The target was a type II toxin-antitoxin system mRNA interferase toxin of the RelE/StbE family, from Verrucomicrobiota.

Target sequence: MKTPRYDVEIGSNAQKQTDSLDAVIGASIERKILWLSENASSLIHRRLVGMPRNLEGLCKVRLGDYRILYWIYPEKKLIRIYRVQHRSEVYRDF

Starting nanobody, numbered sequentially along the chain: EVQLVESGGGLVQPGGSLRLSCAASGFPFLFYIMSWVRQAPGKGLEWVATISTGSSKIDYVDSVKGRFTISRDNAKKSLYLQMNSLRAEDTAVYYCAAGPYSDRSGRRGMDYRGQGTLVTVSS

A model of the two together, with the target as the first chain:
């Protein structure tokens, strides 16, 4: 039985952040998000602790020095990408 | 450079089958809703099918339901259209398209479109 794939939406800020990365890193981020979408139903999604109410449920996944922040909506089979940034900058606005 | 390259068109008899492919490059394919559109000789563009980024939502124009199957392979950055039980009225140039074509916004638009592949259904 094929594992259900999740749809992916990328927020405008996350798209801008990904676009500002060099092509090699951007391609690696895309592959990681693909992996996340294909494996979403079998993963333990690591929620961030202490987030403001408007960011409740936000999860992260790592790729080297970069972090991908996202929400997961199992009933919609949807992942929404919130941020893609270097680990030193990803929490700056919280 | 963005490229969408269609292939698999040709001449086929009514009732026959064809499988169209579209190879994508130069943009983040995973984040795009993909569609097939077609243009019959002397006509405007007609939307045929749309597939969401993870293939969880698929829709077809009524005239092809049950005969055509859209699919995508995000690892290979490829879009497909399996066309069965072809009819003369399916004769058209078929285009691969990326973007919010006929989604919830109600807009008919494409960020990118290929050059097309000709499908001719004739006895």
């Amino acid at each position: 039985m094929k594992t259900p794939r999740y749809d992916v939406e990328i927020g405008s800020n996350a798209q801008k952040q990904t676009d500002s990365l060099d092509a090699v890193i951007g391609a690696s981020i895309e592959r990681k998000i693909l992996w996340l979408s294909e494996n979403a139903s079998s993963l333990i999604h690591r929620r961030l602790v202490g987030m403001p109410r408007n960011l409740e449920g936000l999860c992260k996944v790592r790729l080297g020095d970069y972090r991908i922040l996202y929400w997961i909506y199992p009933e919609k089979k949807l992942i929404r990408i919130y941020r893609v940034q270097h680990r030193s900058e990803v929490y700056r606005d919280f | 450079e963005v490229q969408l390259v269609e292939s698999g068109g040709g001449l086929v008899q009514p009732g026959g089958s064809l499988r169209l492919s579209c190879a994508a490059s130069g943009f983040p394919f995973l984040f795009y809703i993909m569609s097939w559109v077609r243009q019959a000789p002397g006509k405007g563009l007609e939307w045929v099918a749309t597939i969401s980024t993870g293939s969880s939502k698929i829709d077809y124009v009524d005239s092809v339901k049950g005969r055509f199957t859209i699919s995508r392979d995000n690892a290979k950055k490829s879009l497909y259209l399996q066309m069965n039980s072809l009819r003369a009225e399916d004769t058209a140039v078929y285009y691969c398209a990326a973007g919010p074509y006929s989604d919830r916004s109600g807009r008919r638009g494409m960020d990118y479109r290929g050059q097309g592949t000709l499908v001719t259904v004739s006895s």

All structures and binding effects described here were computed rather than measured.

The first step changed the binder's proline 28 to arginine, in CDR1, and tyrosine 101 to tryptophan, in CDR3. Computed binding went up, and both changes were carried forward. Pro28 had only grazed the target's Glu30. Arg28 lay against target Thr18, Gly26 and Glu30, formed salt bridges with Asp19 and Glu30, and hydrogen-bonded to the Gly26 backbone. A long, positive side chain plausibly suited this acidic, helical surface. Position 101 made no lasting contact in either form, although an indirect contribution could not be excluded.

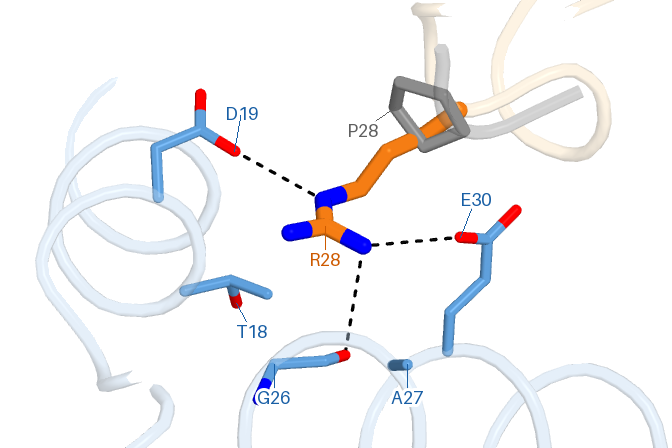
Proline 28 to arginine, with the old side chain in gray, the new one in orange, and target residues including Asp19, Gly26 and Glu30 in blue. Each close-up shows one of several predicted models, with close polar atoms joined by dashes; some don't hold up in repeat predictions, and the text doesn't count them.

The second step changed arginine 28 to tyrosine and, in CDR2, serine 55 to glutamine. The predicted effect was about neutral, and neither change was kept. Tyr28 covered the same target residues, Thr18, Gly26 and Glu30, without arginine's polar bonds. Ser55 had bonded through its backbone to target Asp7, whereas Gln55 only brushed Arg5 and Asp7. Binder Leu30 gained contact with target Val8 and a backbone hydrogen bond to Glu30, which may have offset the losses.

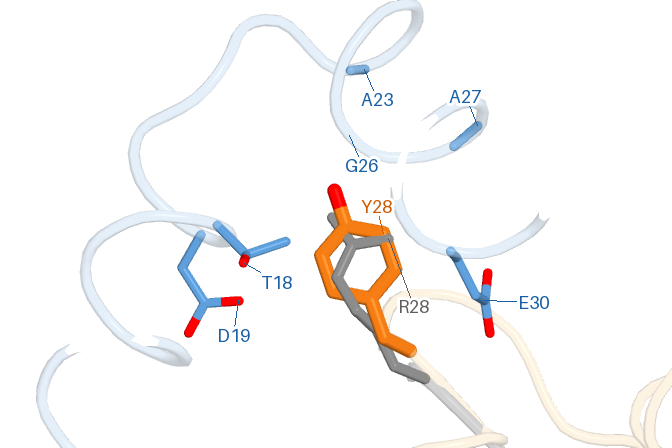
Arginine 28 to tyrosine, beside target Thr18, Asp19, Gly26 and Glu30.

Next came arginine 28 to lysine with phenylalanine 31 to methionine, both in CDR1. This variant was predicted to bind far worse than the best design so far. It could not be placed reliably on the target, so only the old contacts offered clues. Phe31 had rested on the target's hydrophobic Val8, Ile10 and Ile33, which a flexible methionine might cover less well. Lysine kept the charge of Arg28 but lacked its broad, flat tip.

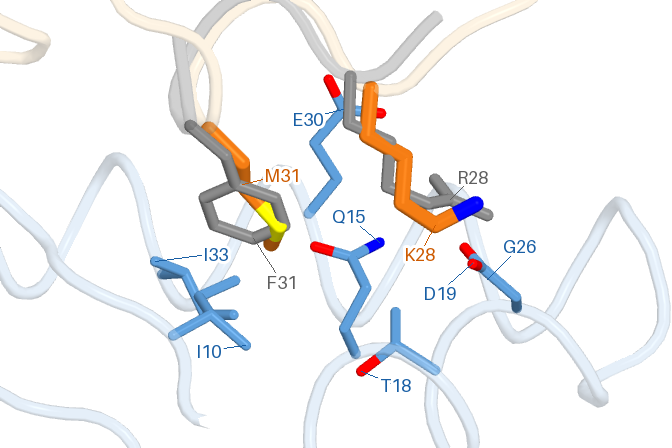
Arginine 28 to lysine and phenylalanine 31 to methionine, with target Ile10, Asp19, Glu30 and Ile33.

When arginine 28 to valine was paired with glycine 54 to tyrosine, in CDR2, computed binding went down sharply. No trustworthy arrangement of the complex emerged. Valine could not supply arginine's salt bridges, and a bulky ring may have crowded the place where the Gly54 backbone had bonded to target Asp7.

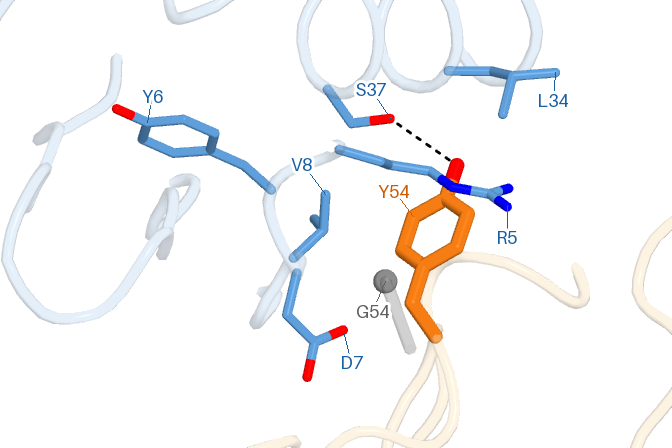
Glycine 54 to tyrosine, near target Arg5, Tyr6, Asp7 and Val8.

The fifth step changed leucine 30 to isoleucine, in CDR1, and threonine 53 to asparagine, in CDR2. The pair was expected to hurt greatly, and the binder's placement became uncertain. Leu30 had leaned on target Ile33 and Leu34, while Thr53 had hydrogen-bonded to the backbone of target Val8. Each replacement preserved the general chemistry, suggesting that exact shape mattered at one or both sites.

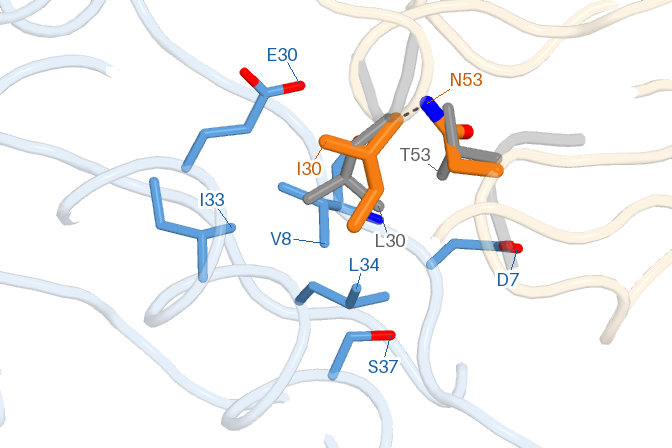
Leucine 30 to isoleucine and threonine 53 to asparagine, with target Val8, Ile33 and Leu34.

Arginine 28 to threonine was then combined with glycine 54 to phenylalanine. The predicted effect was strongly negative, with no dependable model of the new contacts. As in the fourth step, a short residue replaced the arginine that had reached target Asp19 and Glu30, and a ring replaced the glycine beside Asp7. Either change could have been responsible.

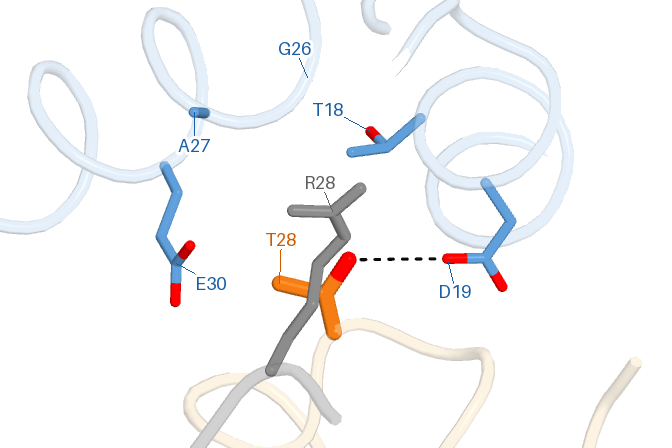
Arginine 28 to threonine, with target Thr18, Asp19, Gly26 and Glu30.

The seventh step changed arginine 28 to glycine and, in CDR2, serine 52 to glycine. Computed binding fell steeply, and no binding orientation was well supported. The variant lacked both the arginine side chain and the Ser52 hydroxyl that had bonded to target Asp7. The glycines may also have loosened their loops.

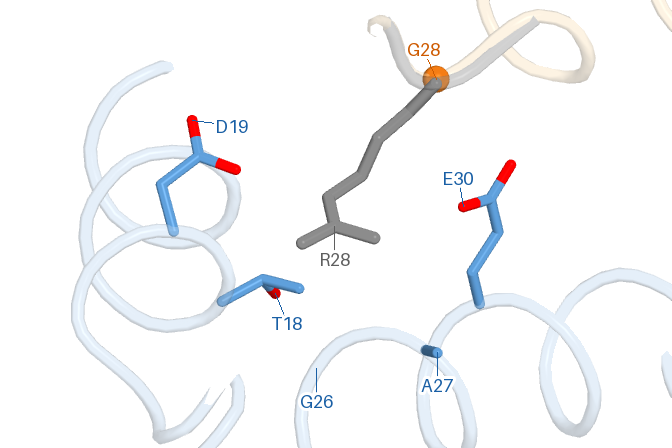
Arginine 28 to glycine, with the variant laid onto the earlier design's pose near target Asp19, Gly26 and Glu30.

With serine 52 to tyrosine and threonine 53 to serine, the nanobody was predicted to bind worse. Tyr52 lost the hydrogen bond to target Asp7 and hardly met that residue, while Ser53 preserved the bond to the target's Val8 backbone. Binder Leu30 gained a backbone bond to target Glu30. The contacts pointed toward position 52 as the likelier cause, though losing threonine's methyl group may also have mattered.

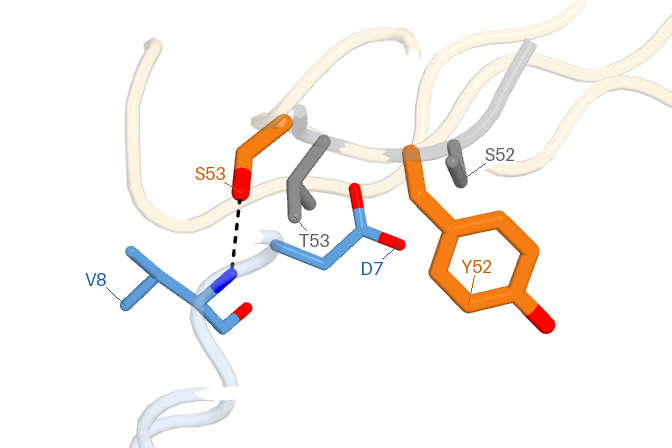
Serine 52 to tyrosine and threonine 53 to serine, beside target Asp7 and Val8.

The ninth step changed arginine 28 to asparagine and, in CDR3, aspartate 111 to threonine. Computed binding went down by a wide margin. The binder shifted on the target, and the shorter Asn28 touched and hydrogen-bonded to Glu30 alone, giving up the target's Thr18, Asp19 and Gly26. Neither residue at position 111 engaged the target consistently, so the reduced coverage at position 28 was the more visible explanation.

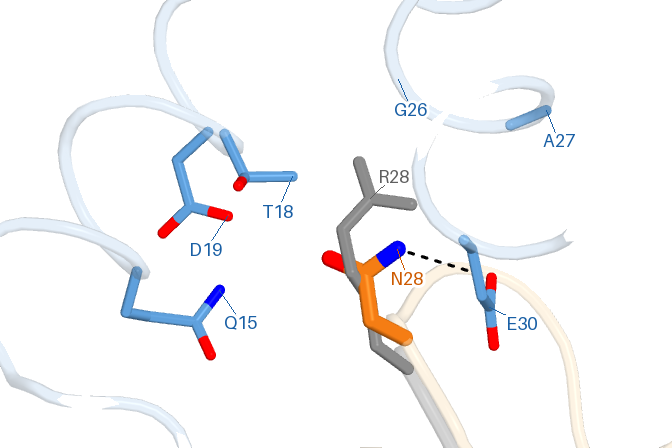
Arginine 28 to asparagine, with target Thr18, Asp19, Gly26 and Glu30.

Arginine 28 to proline, the starting residue, was tried alongside threonine 53 to serine. Together they were expected to hurt severely. Pro28 merely skimmed target Gln15 and Glu30, while Ser53 again held the Val8 backbone. The loss of arginine's packing and salt bridges probably accounted for much of the decline.

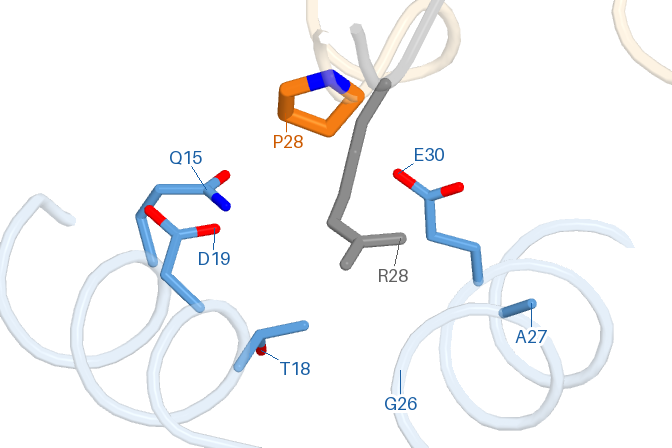
Arginine 28 to proline, near target Gln15, Asp19 and Glu30.

The eleventh step changed phenylalanine 31 to isoleucine and threonine 53 to tryptophan. The predicted effect was large and negative, and the modelled complex was too uncertain to read. Isoleucine may have underfilled the target patch of Val8, Ile10 and Ile33. Tryptophan put a large ring system where a small hydroxyl had met the Val8 backbone.

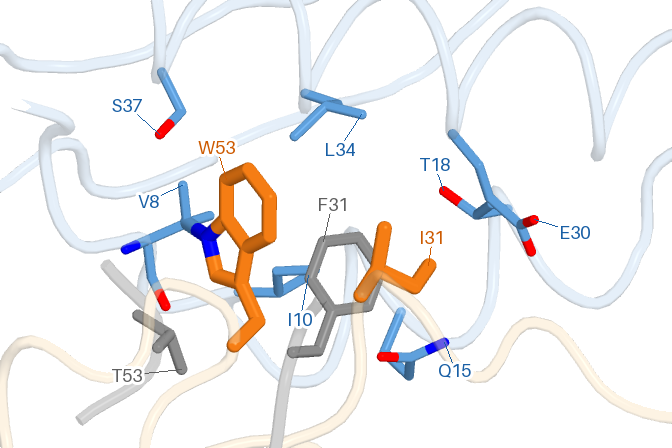
Phenylalanine 31 to isoleucine and threonine 53 to tryptophan, with target Val8, Ile10 and Leu34.

Arginine 28 to tyrosine was next paired with glycine 54 to serine, and computed binding went down. Tyr28 retained the packing on target Thr18, Gly26 and Glu30 but lost arginine's polar bonds. Ser54 kept the backbone bond to target Asp7, added a side-chain bond to it, and lay along Arg5, Tyr6 and Asp7. Binder Thr53 and Leu30 gained hydrogen bonds to target Asp7 and Glu30, respectively. These richer contacts did not explain the result; possibly the loop preferred a conformation that glycine adopts most easily.

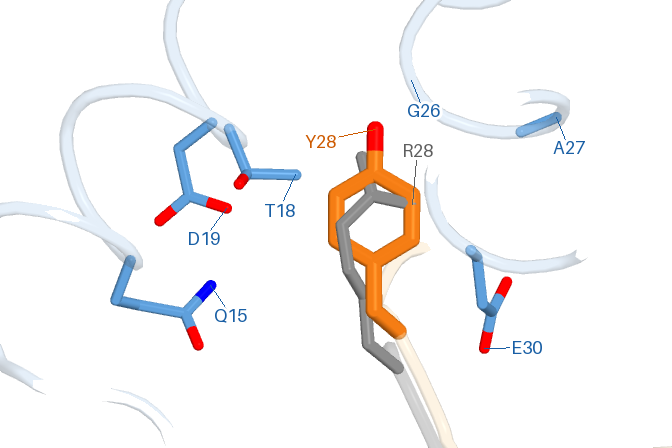
Arginine 28 to tyrosine, among target Gln15, Thr18, Gly26 and Glu30.

The thirteenth step changed arginine 28 to tyrosine and aspartate 111 to threonine. This pair was expected to help, and the variant became the best design so far. Tyr28 rested on target Thr18, Gly26 and Glu30, and binder Leu30 gained contact with target Val8 and a backbone bond to Glu30. Arginine's salt bridges were thus dispensable. The design differed from that of the ninth step only at position 28, so tyrosine was clearly favored over asparagine, presumably for its broader surface. Thr111, like Asp111, had no persistent target contact, leaving any contribution from it unexplained.

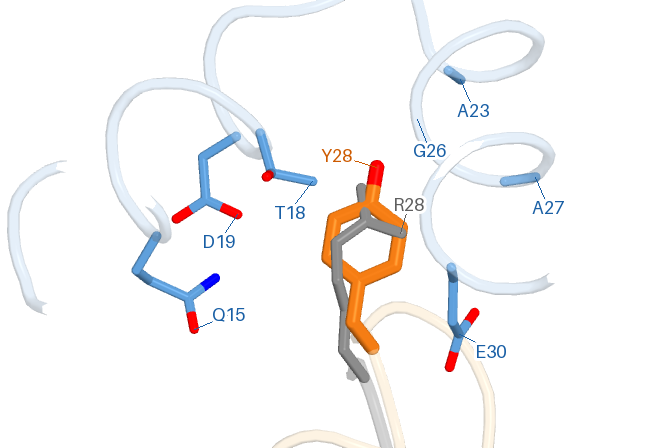
Arginine 28 to tyrosine, with target Thr18, Ala23, Gly26 and Glu30.

On this background, serine 52 to histidine was combined with serine 56 to lysine, both in CDR2. The variant was predicted to bind much worse. Both serines had hydrogen-bonded to target Asp7; His52 now made no stable contact, and Lys56 scarcely reached the aspartate despite its opposite charge. The binder moved, separating Phe31 and Thr53 from target Val8 and Gly54 from Asp7. New contacts of Tyr28, Leu30 and Phe31 with target Ala23, Ile10 and Thr18, respectively, apparently did not compensate.

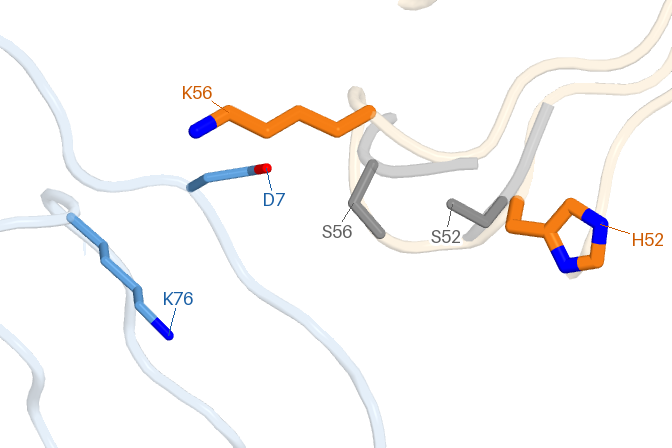
Serine 52 to histidine and serine 56 to lysine, with the old binder laid onto the new pose near target Asp7 and Lys76.

Tyrosine 28 to proline was then tried with threonine 53 to serine. Computed binding dropped far below that of the best design so far, and the binder found no convincing position. Since serine had twice preserved the bond to target Val8, the likelier cause was removal of the ring covering Thr18, Gly26 and Glu30.

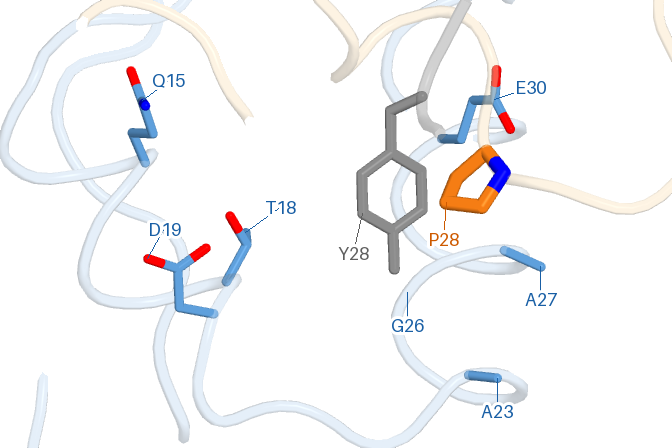
Tyrosine 28 to proline, beside target Thr18, Gly26 and Glu30.

The sixteenth step changed tyrosine 28 to lysine and serine 56 to lysine. The predicted effect was heavily negative. Lys28 formed a salt bridge with target Asp19 and still touched Gly26 and Glu30, but left Thr18. Lys56 traded serine's bond to target Asp7 for a backbone one, bonded to the Arg5 backbone, and lay against the target's Arg5, Asp7 and Lys77. Binder Ser55 gained a backbone bond to Asp7, while framework Asn74 parted from target Leu34. Lost packing and the proximity of positive charges may have outweighed the new bonds.

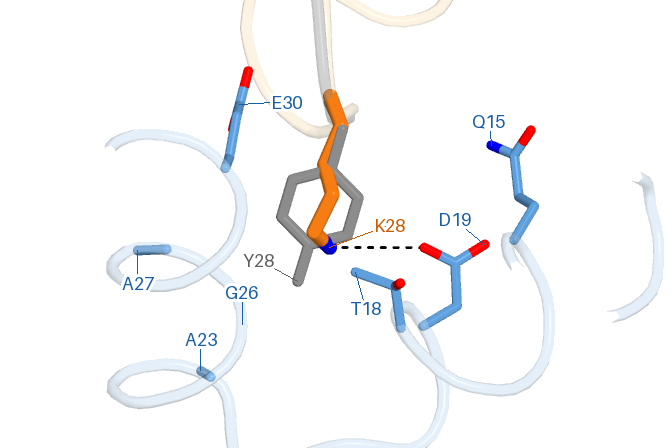
Tyrosine 28 to lysine, with target Thr18, Asp19, Gly26 and Glu30.

The best design overall came from the thirteenth step and carried proline 28 to tyrosine, tyrosine 101 to tryptophan and aspartate 111 to threonine. It was predicted to bind far better than the starting nanobody, with moderate confidence in the modelled interface.

Final sequence: EVQLVESGGGLVQPGGSLRLSCAASGFYFLFYIMSWVRQAPGKGLEWVATISTGSSKIDYVDSVKGRFTISRDNAKKSLYLQMNSLRAEDTAVYYCAAGPWSDRSGRRGMTYRGQGTLVTVSS

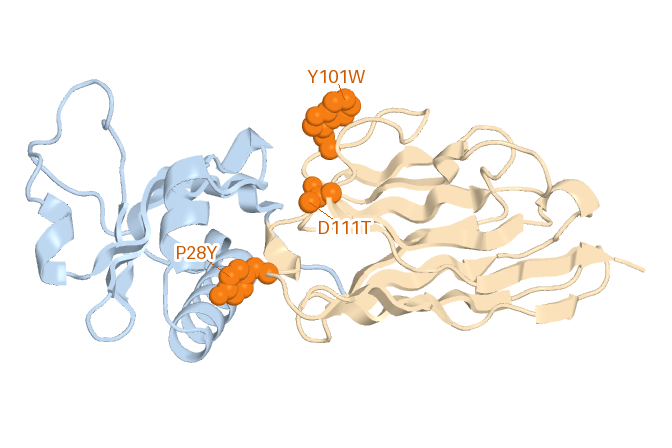
The whole final complex, with the target in pale blue, the binder in pale orange and the side chains that differ from the start as orange spheres.

The predictions favored a binder whose CDR1 covered the target's helical surface and the adjoining hydrophobic patch. Position 28 did best with a large, flat-ended side chain, tyrosine or arginine, spanning target Thr18, Gly26 and Glu30. Variants with a small residue, proline or lysine there fared much worse. Leucine was preferred at position 30, against target Val8, Glu30, Ile33 and Leu34, and phenylalanine at 31, against Val8, Ile10 and Ile33. In the final model, target Glu30 also took backbone bonds from binder Phe29 and Leu30 and a salt bridge from binder Lys77, while binder Asn74 touched target Leu34.

In CDR2, the predictions favored small residues that could hydrogen-bond to the target's strand: Ser52, Gly54 and Ser56 to Asp7, and Thr53 to the Val8 backbone, with binder Lys57 adding a salt bridge to Asp7. They argued against larger residues at positions 52 to 54, lysine at 56, and even the hydrophobic substitutions tried at 30 and 31. Trp101 and Thr111 were retained without an evident role at the interface. Because changes came in pairs, most of these preferences remained inferences, and added hydrogen bonds or salt bridges alone did not ensure better computed binding.